Editing a nanobody against an Alishewanella toxin

The target is a toxin from the bacterium Alishewanella, and the sequence shown may be one domain of it: MSQTKSALYRVTPRAKEDLINIARYTEASWGRAQRNLYLKQLEQRFAWLAANPHLGKARPEIADGFYSFPQGQHIIFYLISGRCIDVIGVPHQEMDIDGYFKN

The binder is a nanobody of 126 residues, and its starting sequence is: QVQLQESGGGLVQAGGSLTLSCAVSGLDIEYNDMGWFRQAPGKEREFVAAIRGLTDSIYYTDSVKGRFTISRDNAKNTVFLQMNSLKPEDTAVYYCAAADRILGPGYYSDSYYDYWGQGTQVTVSS

Structure prediction before any mutation:
Amino acid sequence: MSQTKSALYRVTPRAKEDLINIARYTEASWGRAQRNLYLKQLEQRFAWLAANPHLGKARPEIADGFYSFPQGQHIIFYLISGRCIDVIGVPHQEMDIDGYFKN
Amino acid sequence: QVQLQESGGGLVQAGGSLTLSCAVSGLDIEYNDMGWFRQAPGKEREFVAAIRGLTDSIYYTDSVKGRFTISRDNAKNTVFLQMNSLKPEDTAVYYCAAADRILGPGYYSDSYYDYWGQGTQVTVSS
């Protein structure tokens, strides 16, 4: 990993709820060890995206400034703000994305 | 309302042990990042240990590695700090802290944490 002093990200309330639901589902399905591994991989990906924010896929068809990146069975959605990203959702890859963001 | 209450501090001889507890209400410690900090007289508050919500990942400042152990009991919503091989340099007020956020960078900084206990005094005599 290149030397970066602050590759920052924030997890929004909606993304936090997604992560809690992921934790509950993975623990119930495969146990706590697999839960911890899966969530740690998501955490590592958040940090990686904060350092490489433009390597995700731009998603203007959903909203201006939205980016996505797949991780495991989920899709990480985020916004870029300077040297920081905001993780705004982590829906399952099979979820209806339009329905997930519908306004 | 989130409240944190530390207990277990006291006077102990060098080489001794203490276990600190932090009872938490209003916040589920399984899903939130928790930390221990300490402040010696005349010094800035410094990071001691953290335990992540969701991943159970654990971090320590270098000066306590191998001597201190952070843990939690999710059913009691309580975080612990087991302190072994105590040194006079460990004398401080120890604070429990909780963050609303999870998995964020910066868990070693006091600005990461949103809620703080009143602290418990640990005094290690030589």

All structures and outcomes here are computed, not measured, so whether any of these designs really binds is unknown.

The site on the target combines a helical face with a neighbouring strand. The helices offer a greasy patch, Leu19, Ile20 and Leu39, ringed by positive charge from Lys16, Arg24, Arg32, Arg35 and Lys40. Glu43 is a negative spot at one side, and Asn36 is a neutral polar one. The strand runs through Leu8, Tyr9, Arg10 and Val11.

The starting nanobody meets this surface with three loops. In CDR1, the binder's Glu30 pairs with the target's Arg32 and Arg35, Tyr31 lies on Ile20 and Arg24, and Asn32 hydrogen-bonds to Lys16. In CDR2, the binder's Leu54 sits on the greasy patch, with Arg52, Thr55, Asp56 and Ser57 making mostly polar or charged contacts around it. CDR3, from Asp100 to Pro105, reaches Lys16 and the strand. Each round below edits the best design so far, called the baseline.

The first round puts glutamate in place of Asp100, in CDR3. The aspartate's backbone hydrogen-bonds to the target's Lys16, but its side chain makes no listed contact. The predicted effect is strongly positive, and the edit joins the baseline. Glu100 keeps the backbone bond and adds a salt bridge to Lys16. The likely reason is reach: glutamate carries the same charge on a longer side chain.

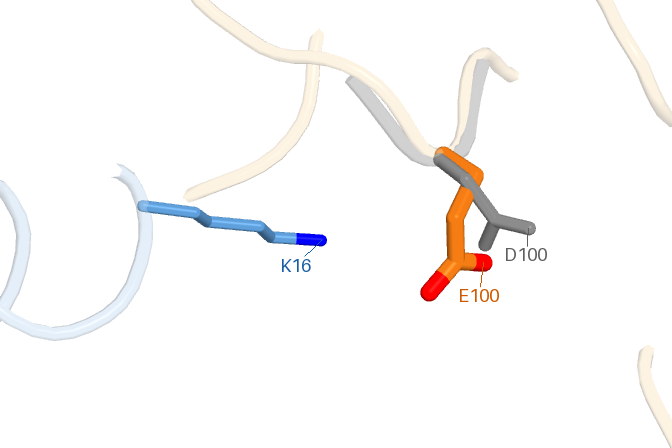
Glutamate in place of Asp100, with the old side chain in gray, the new one in orange and the target's Lys16 in blue. Each close-up shows one of several predicted models, with close polar atoms joined by dashes; the text goes by what most predictions agree on, which may be fewer bonds.

The next edit is phenylalanine in place of Arg101, also in CDR3. The arginine has no steady contact with the target. The predicted effect is neutral, and the baseline stands. Phe101 only grazes the target's Pro13, while the binder's Leu54 loses its packing on Leu39. A large aromatic ring probably gains little where it finds so little surface to cover.

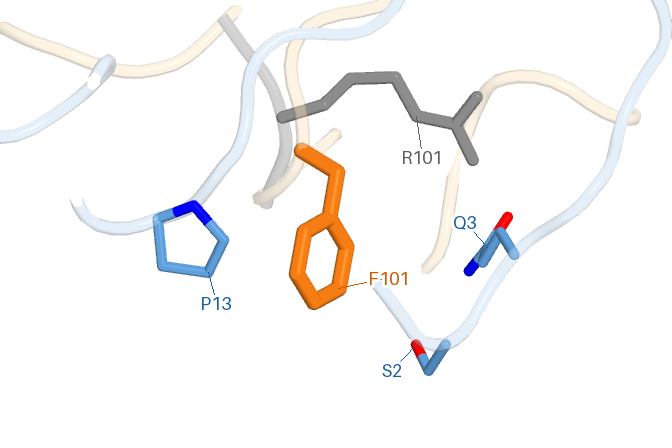
Phenylalanine in place of Arg101, near the target's Ser2, Gln3 and Pro13.

Now glycine in place of Tyr31, in CDR1. The tyrosine packs on the target's Ile20 and Arg24 and hydrogen-bonds to Arg24. This variant ranks far worse in the prediction, and the edit is dropped. Gly31 makes only slight contact with Lys16 and Ile20. Nearby, the binder's Glu30 trades its salt bridge with Arg32 for one with Arg24, which does not rescue the design. The loss of the aromatic side chain and its contacts is the probable cause.

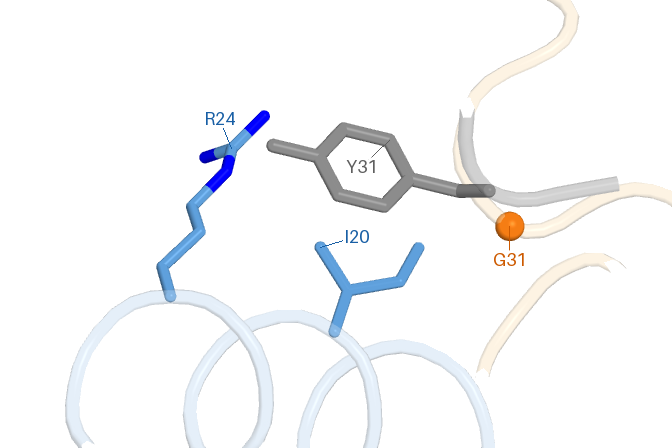
Glycine in place of Tyr31, with the target's Ile20 and Arg24.

This round tries glutamine in place of Thr55, in CDR2. The threonine packs on the target's Leu39 and Lys40. The predicted effect is strongly negative, and the baseline is unchanged. Gln55 hydrogen-bonds to Glu43 but gives up both packing contacts, and the whole binder shifts on the target. Glutamine is longer than threonine, and the likely trouble is that it does not fit in the same space.

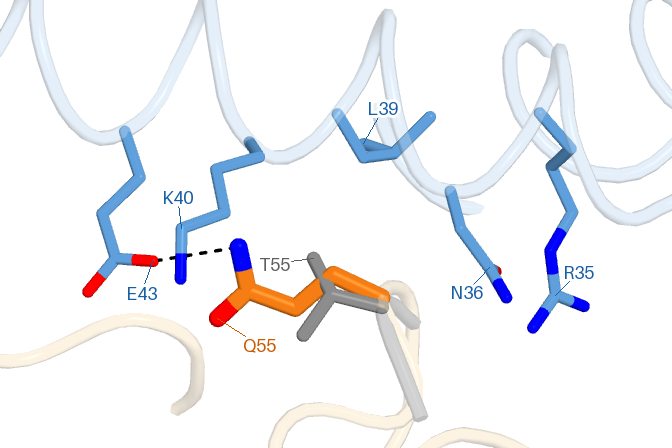
Glutamine in place of Thr55, among the target's Arg35, Asn36, Leu39, Lys40 and Glu43.

In CDR3, arginine comes in place of Leu103. The leucine packs on the target's Leu19, and its backbone hydrogen-bonds to Tyr9. The edited design ranks better in the prediction, and Arg103 is carried forward. Both of the leucine's contacts are gone, and the new side chain lies against the target's Arg10. Since the two arginines carry like charges, the contacts do not explain the gain.

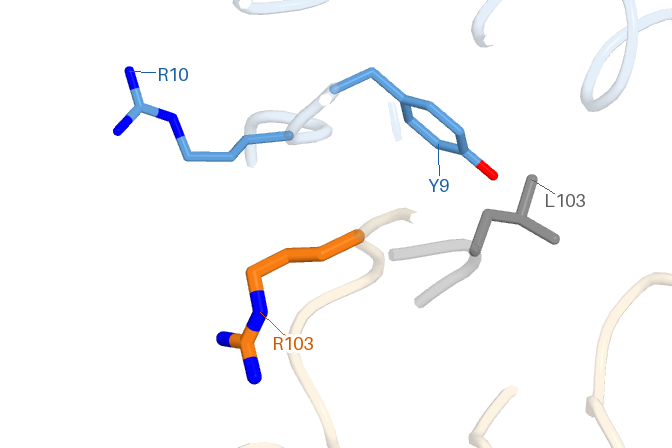
Arginine in place of Leu103, with the earlier binder laid onto the new pose and the target's Tyr9 and Arg10 drawn.

Two edits come together here: histidine in place of Tyr31 and histidine in place of Leu54. Tyr31 holds the target's Ile20 and Arg24 as before, and Leu54 packs on Leu19, Ile20 and Leu39. The pair ranks far worse in the prediction, and neither is kept. The model no longer places the binder with confidence, so there are no new contacts to read. Histidine is smaller than tyrosine and more polar than leucine, which may weaken the hold on the greasy patch, but the two edits cannot be told apart.

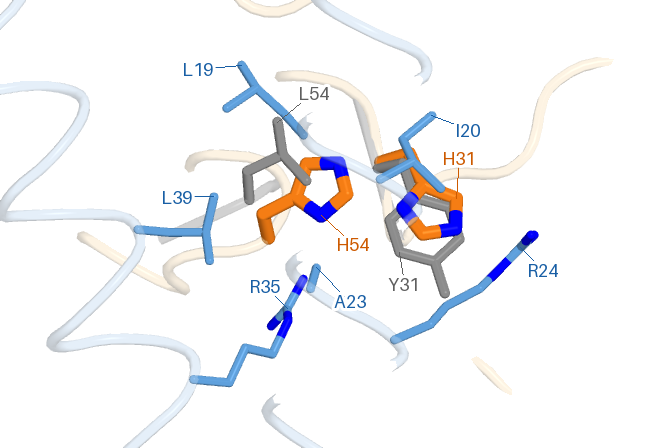
Histidine in place of Tyr31 and of Leu54, laid onto the baseline's pose, with the target's Leu19, Ile20, Ala23, Arg24, Arg35 and Leu39.

The following edit is threonine in place of Tyr108, toward the far end of CDR3. The tyrosine has no steady contact with the target. The predicted effect is close to nil, and the baseline stays. Thr108 makes no steady contact either, which fits a side chain that lies outside the working interface.

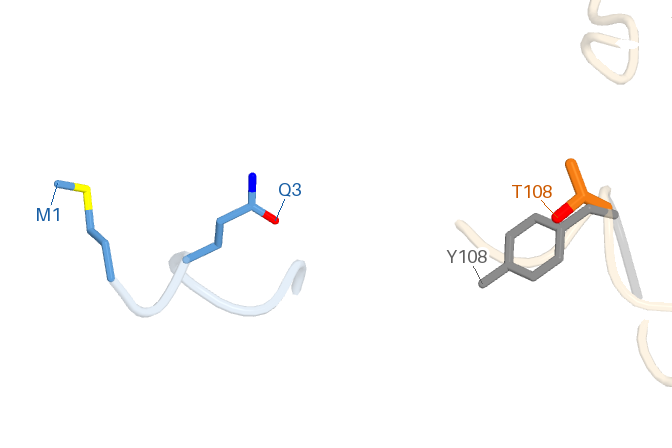
Threonine in place of Tyr108, near the target's Met1 and Gln3.

The same position then receives tryptophan in place of Tyr108, starting again from a tyrosine without steady target contacts. In the prediction this variant ranks level with the baseline, which is retained. Trp108 just brushes the target's Gln3, and the binder's Gly104 gains a backbone pairing with Leu8. The added bulk probably has too little target surface within reach to matter.

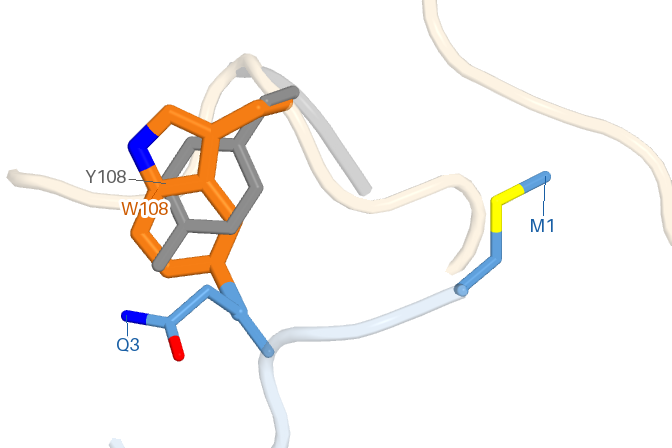
Tryptophan in place of Tyr108, near the target's Met1 and Gln3.

Another pair follows in CDR2: lysine in place of Leu54 and arginine in place of Ser57. Leu54 packs on the target's Leu19, Ile20 and Leu39, while Ser57 has only light contact with Lys40. The predicted effect is strongly negative, and both edits are set aside. Again the model finds no placement it can trust. Both edits bring positive charge to a surface already rich in it, a plausible cause, though the share of each is unknown.

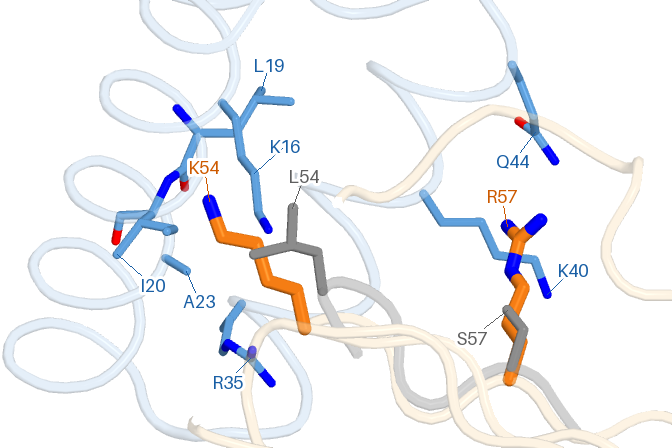
Lysine in place of Leu54 and arginine in place of Ser57, laid onto the baseline's pose, with the target's Lys16, Leu19, Ile20, Ala23, Arg35, Lys40 and Gln44.

Back in CDR3, the edit is proline in place of Ile102. The isoleucine pairs backbone to backbone with the target's Val11 and packs on Val11 and Lys16. The variant ranks worse in the prediction, and Ile102 stays. Pro102 keeps every one of those contacts, and the binder's Glu30 even gains a salt bridge with Arg35. The contacts therefore do not explain the loss; proline's stiffer backbone is one possibility.

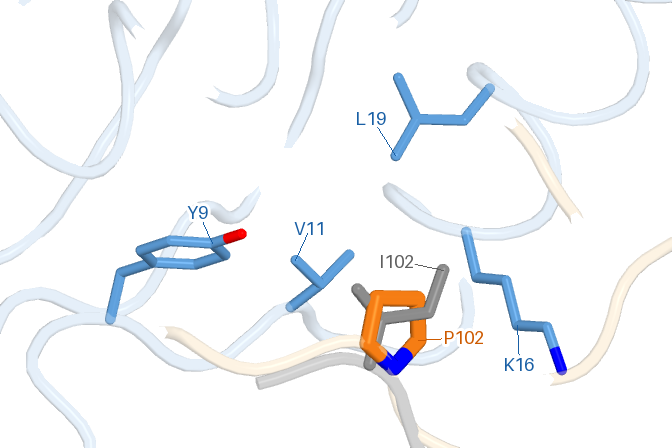
Proline in place of Ile102, with the target's Tyr9, Val11, Lys16 and Leu19.

This time it is serine in place of Asp56, in CDR2. The aspartate forms salt bridges with the target's Arg32 and Arg35, and it hydrogen-bonds to and packs on Asn36. The predicted effect is about zero, and the baseline is not replaced. Ser56 keeps the hydrogen bond to Asn36 but loses the salt bridges, while the binder's Glu30 gains one with Arg35. That gain may offset part of the lost charge pairing.

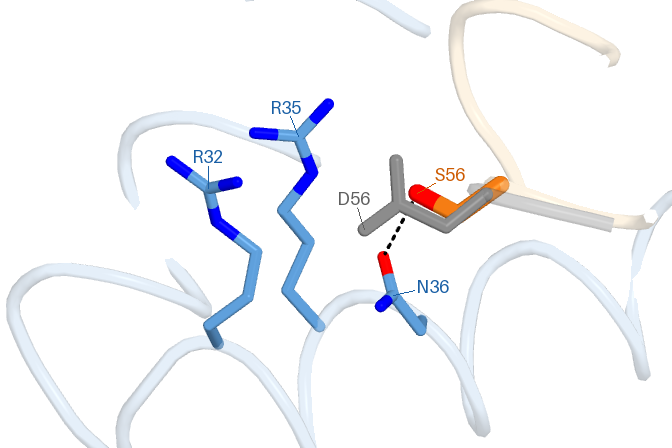
Serine in place of Asp56, with the target's Arg32, Arg35 and Asn36.

Two neighbours in CDR2 change at once: isoleucine in place of Arg52 and tryptophan in place of Gly53. Arg52 forms a salt bridge with the target's Glu43, and Gly53 offers only a backbone hydrogen bond to Arg35. The predicted effect is positive, and both edits enter the baseline. Ile52 has no steady target contact. Trp53 keeps the backbone bond and packs on Lys16, Leu19 and Ile20, while the binder's Leu54 and Thr55 now pack on Glu43. The broad aromatic surface over the greasy patch is a likely source of the gain, but no variant separates the two edits.

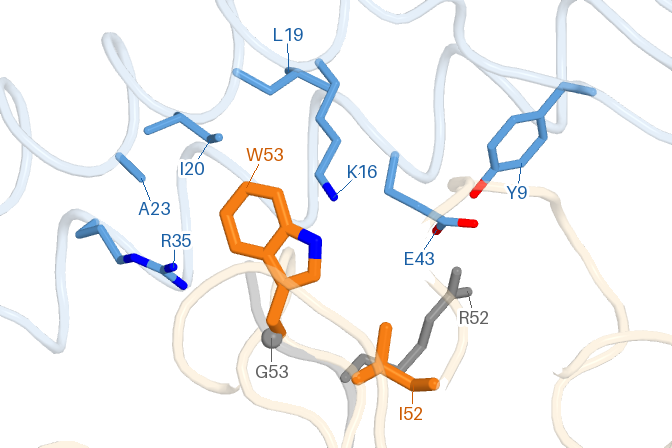
Isoleucine in place of Arg52 and tryptophan in place of Gly53, with the target's Tyr9, Lys16, Leu19, Ile20, Ala23, Arg35 and Glu43.

On this new baseline, the edit is tryptophan in place of Asp56. The aspartate now forms a salt bridge with the target's Arg32 and still hydrogen-bonds to and packs on Asn36. The variant ranks worse in the prediction, and Asp56 remains. Trp56 packs on Arg32 and Asn36 but makes neither polar contact. Packing alone probably does not make up for losing them.

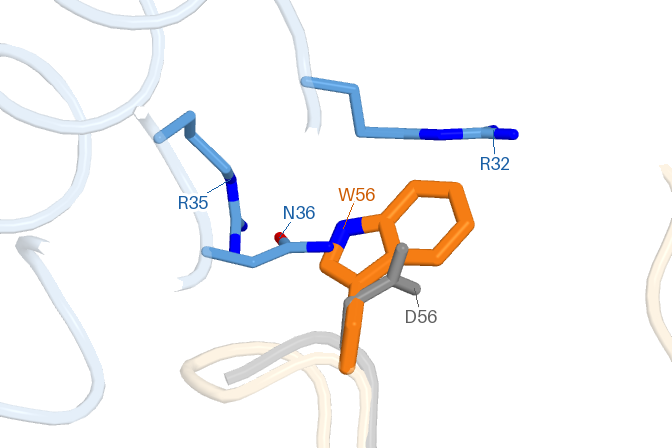
Tryptophan in place of Asp56, with the target's Arg32, Arg35 and Asn36.

Glutamate in place of Tyr31 is now combined with lysine in place of Asp56. Tyr31 packs on the target's Ile20 and Arg24, hydrogen-bonds to Arg24, and bonds to Lys16 through its backbone; Asp56 holds Arg32 and Asn36. The predicted effect is strongly negative, and neither edit is adopted. Glu31 gains a salt bridge with Arg24 and still packs on Ile20, but Lys56 sits close to Arg35, like charge against like. That repulsion may contribute, as may the lost aromatic ring, and the pair does not show which matters more.

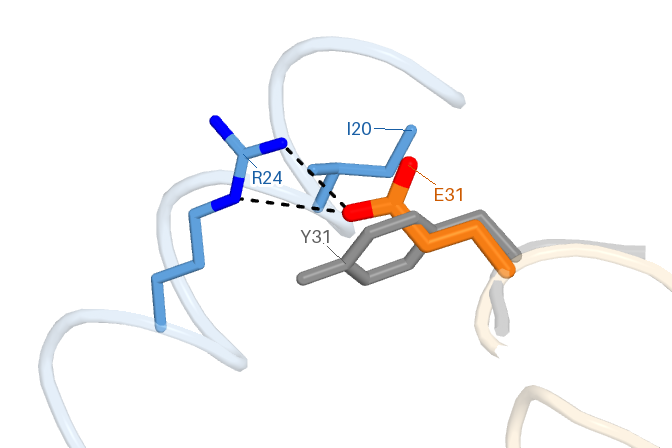
Glutamate in place of Tyr31, with the target's Ile20 and Arg24.

Next comes arginine in place of Asp56, on its own. The aspartate's salt bridge to the target's Arg32 and its contacts with Asn36 are as before. This design ranks far worse in the prediction and is not kept. Arg56 still packs on Asn36 but lies near Arg35, and the backbone bonds from the binder's Trp53 and Leu54 to Arg35 disappear. Repulsion between like charges is the likely reason.

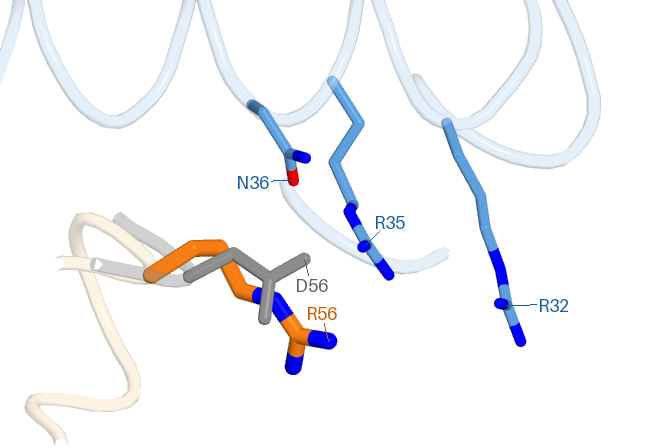
Arginine in place of Asp56, with the target's Arg32, Arg35 and Asn36.

Here methionine in place of Asn32, in CDR1, is paired with glutamine in place of Gly104, in CDR3. Asn32 hydrogen-bonds to the target's Lys16, and Gly104 pairs backbone to backbone with Tyr9. The predicted effect is negligible, and the baseline holds. Met32 has only faint contact with Lys16, while Gln104 keeps the pairing and adds packing on Tyr9. A small loss and a small gain may cancel, though the pair cannot show it.

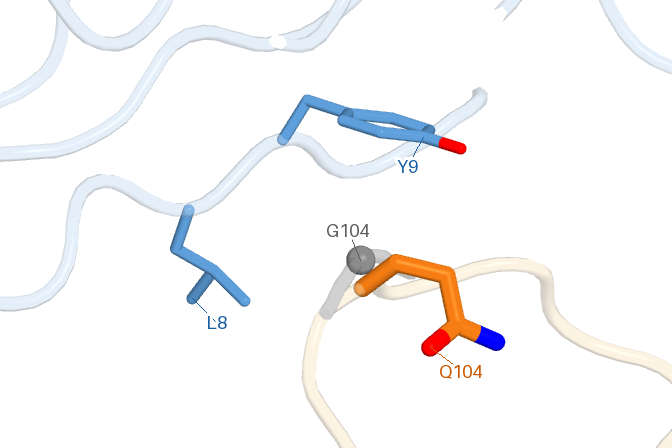
Glutamine in place of Gly104, with the target's Leu8 and Tyr9.

The best design overall carries Glu100, Arg103, Ile52 and Trp53, and it ranks far better than the start in the prediction. Its sequence is: QVQLQESGGGLVQAGGSLTLSCAVSGLDIEYNDMGWFRQAPGKEREFVAAIIWLTDSIYYTDSVKGRFTISRDNAKNTVFLQMNSLKPEDTAVYYCAAAERIRGPGYYSDSYYDYWGQGTQVTVSS

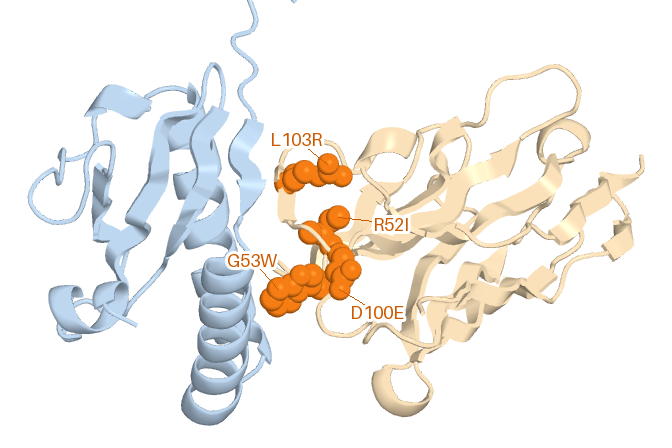
The whole final complex, with the target in pale blue, the binder in pale orange and the side chains that differ from the start as orange spheres.

What the predictions favor against this target is a greasy, aromatic center with negative charge placed around it. At position 31 they favor tyrosine: glycine alone ranks far worse, and histidine and glutamate fail too, though each came with a second edit. Position 54 seems to want a greasy side chain such as leucine, since histidine and lysine both fail there, again only in pairs. Tryptophan at 53 appears to extend this center, with the caveat that it arrived together with Ile52. Position 55 favors the compact threonine over the longer glutamine.

Around that center, the target's arginines and lysines call for acids or small polar groups. Glutamate at 100 is the clearest case, reaching Lys16 where aspartate does not. At position 56, aspartate or serine serves about equally well, tryptophan is worse and arginine much worse, so a positive charge facing Arg32 and Arg35 is the thing to avoid. Arg103 is a reminder that the rule is local: it helps beside the target's Arg10, for reasons the contacts do not show. Along the strand, Ile102 is better left alone than changed to proline. Positions 101 and 108 tolerate the changes tried but repay none of them, so effort is better spent where the binder already touches the target.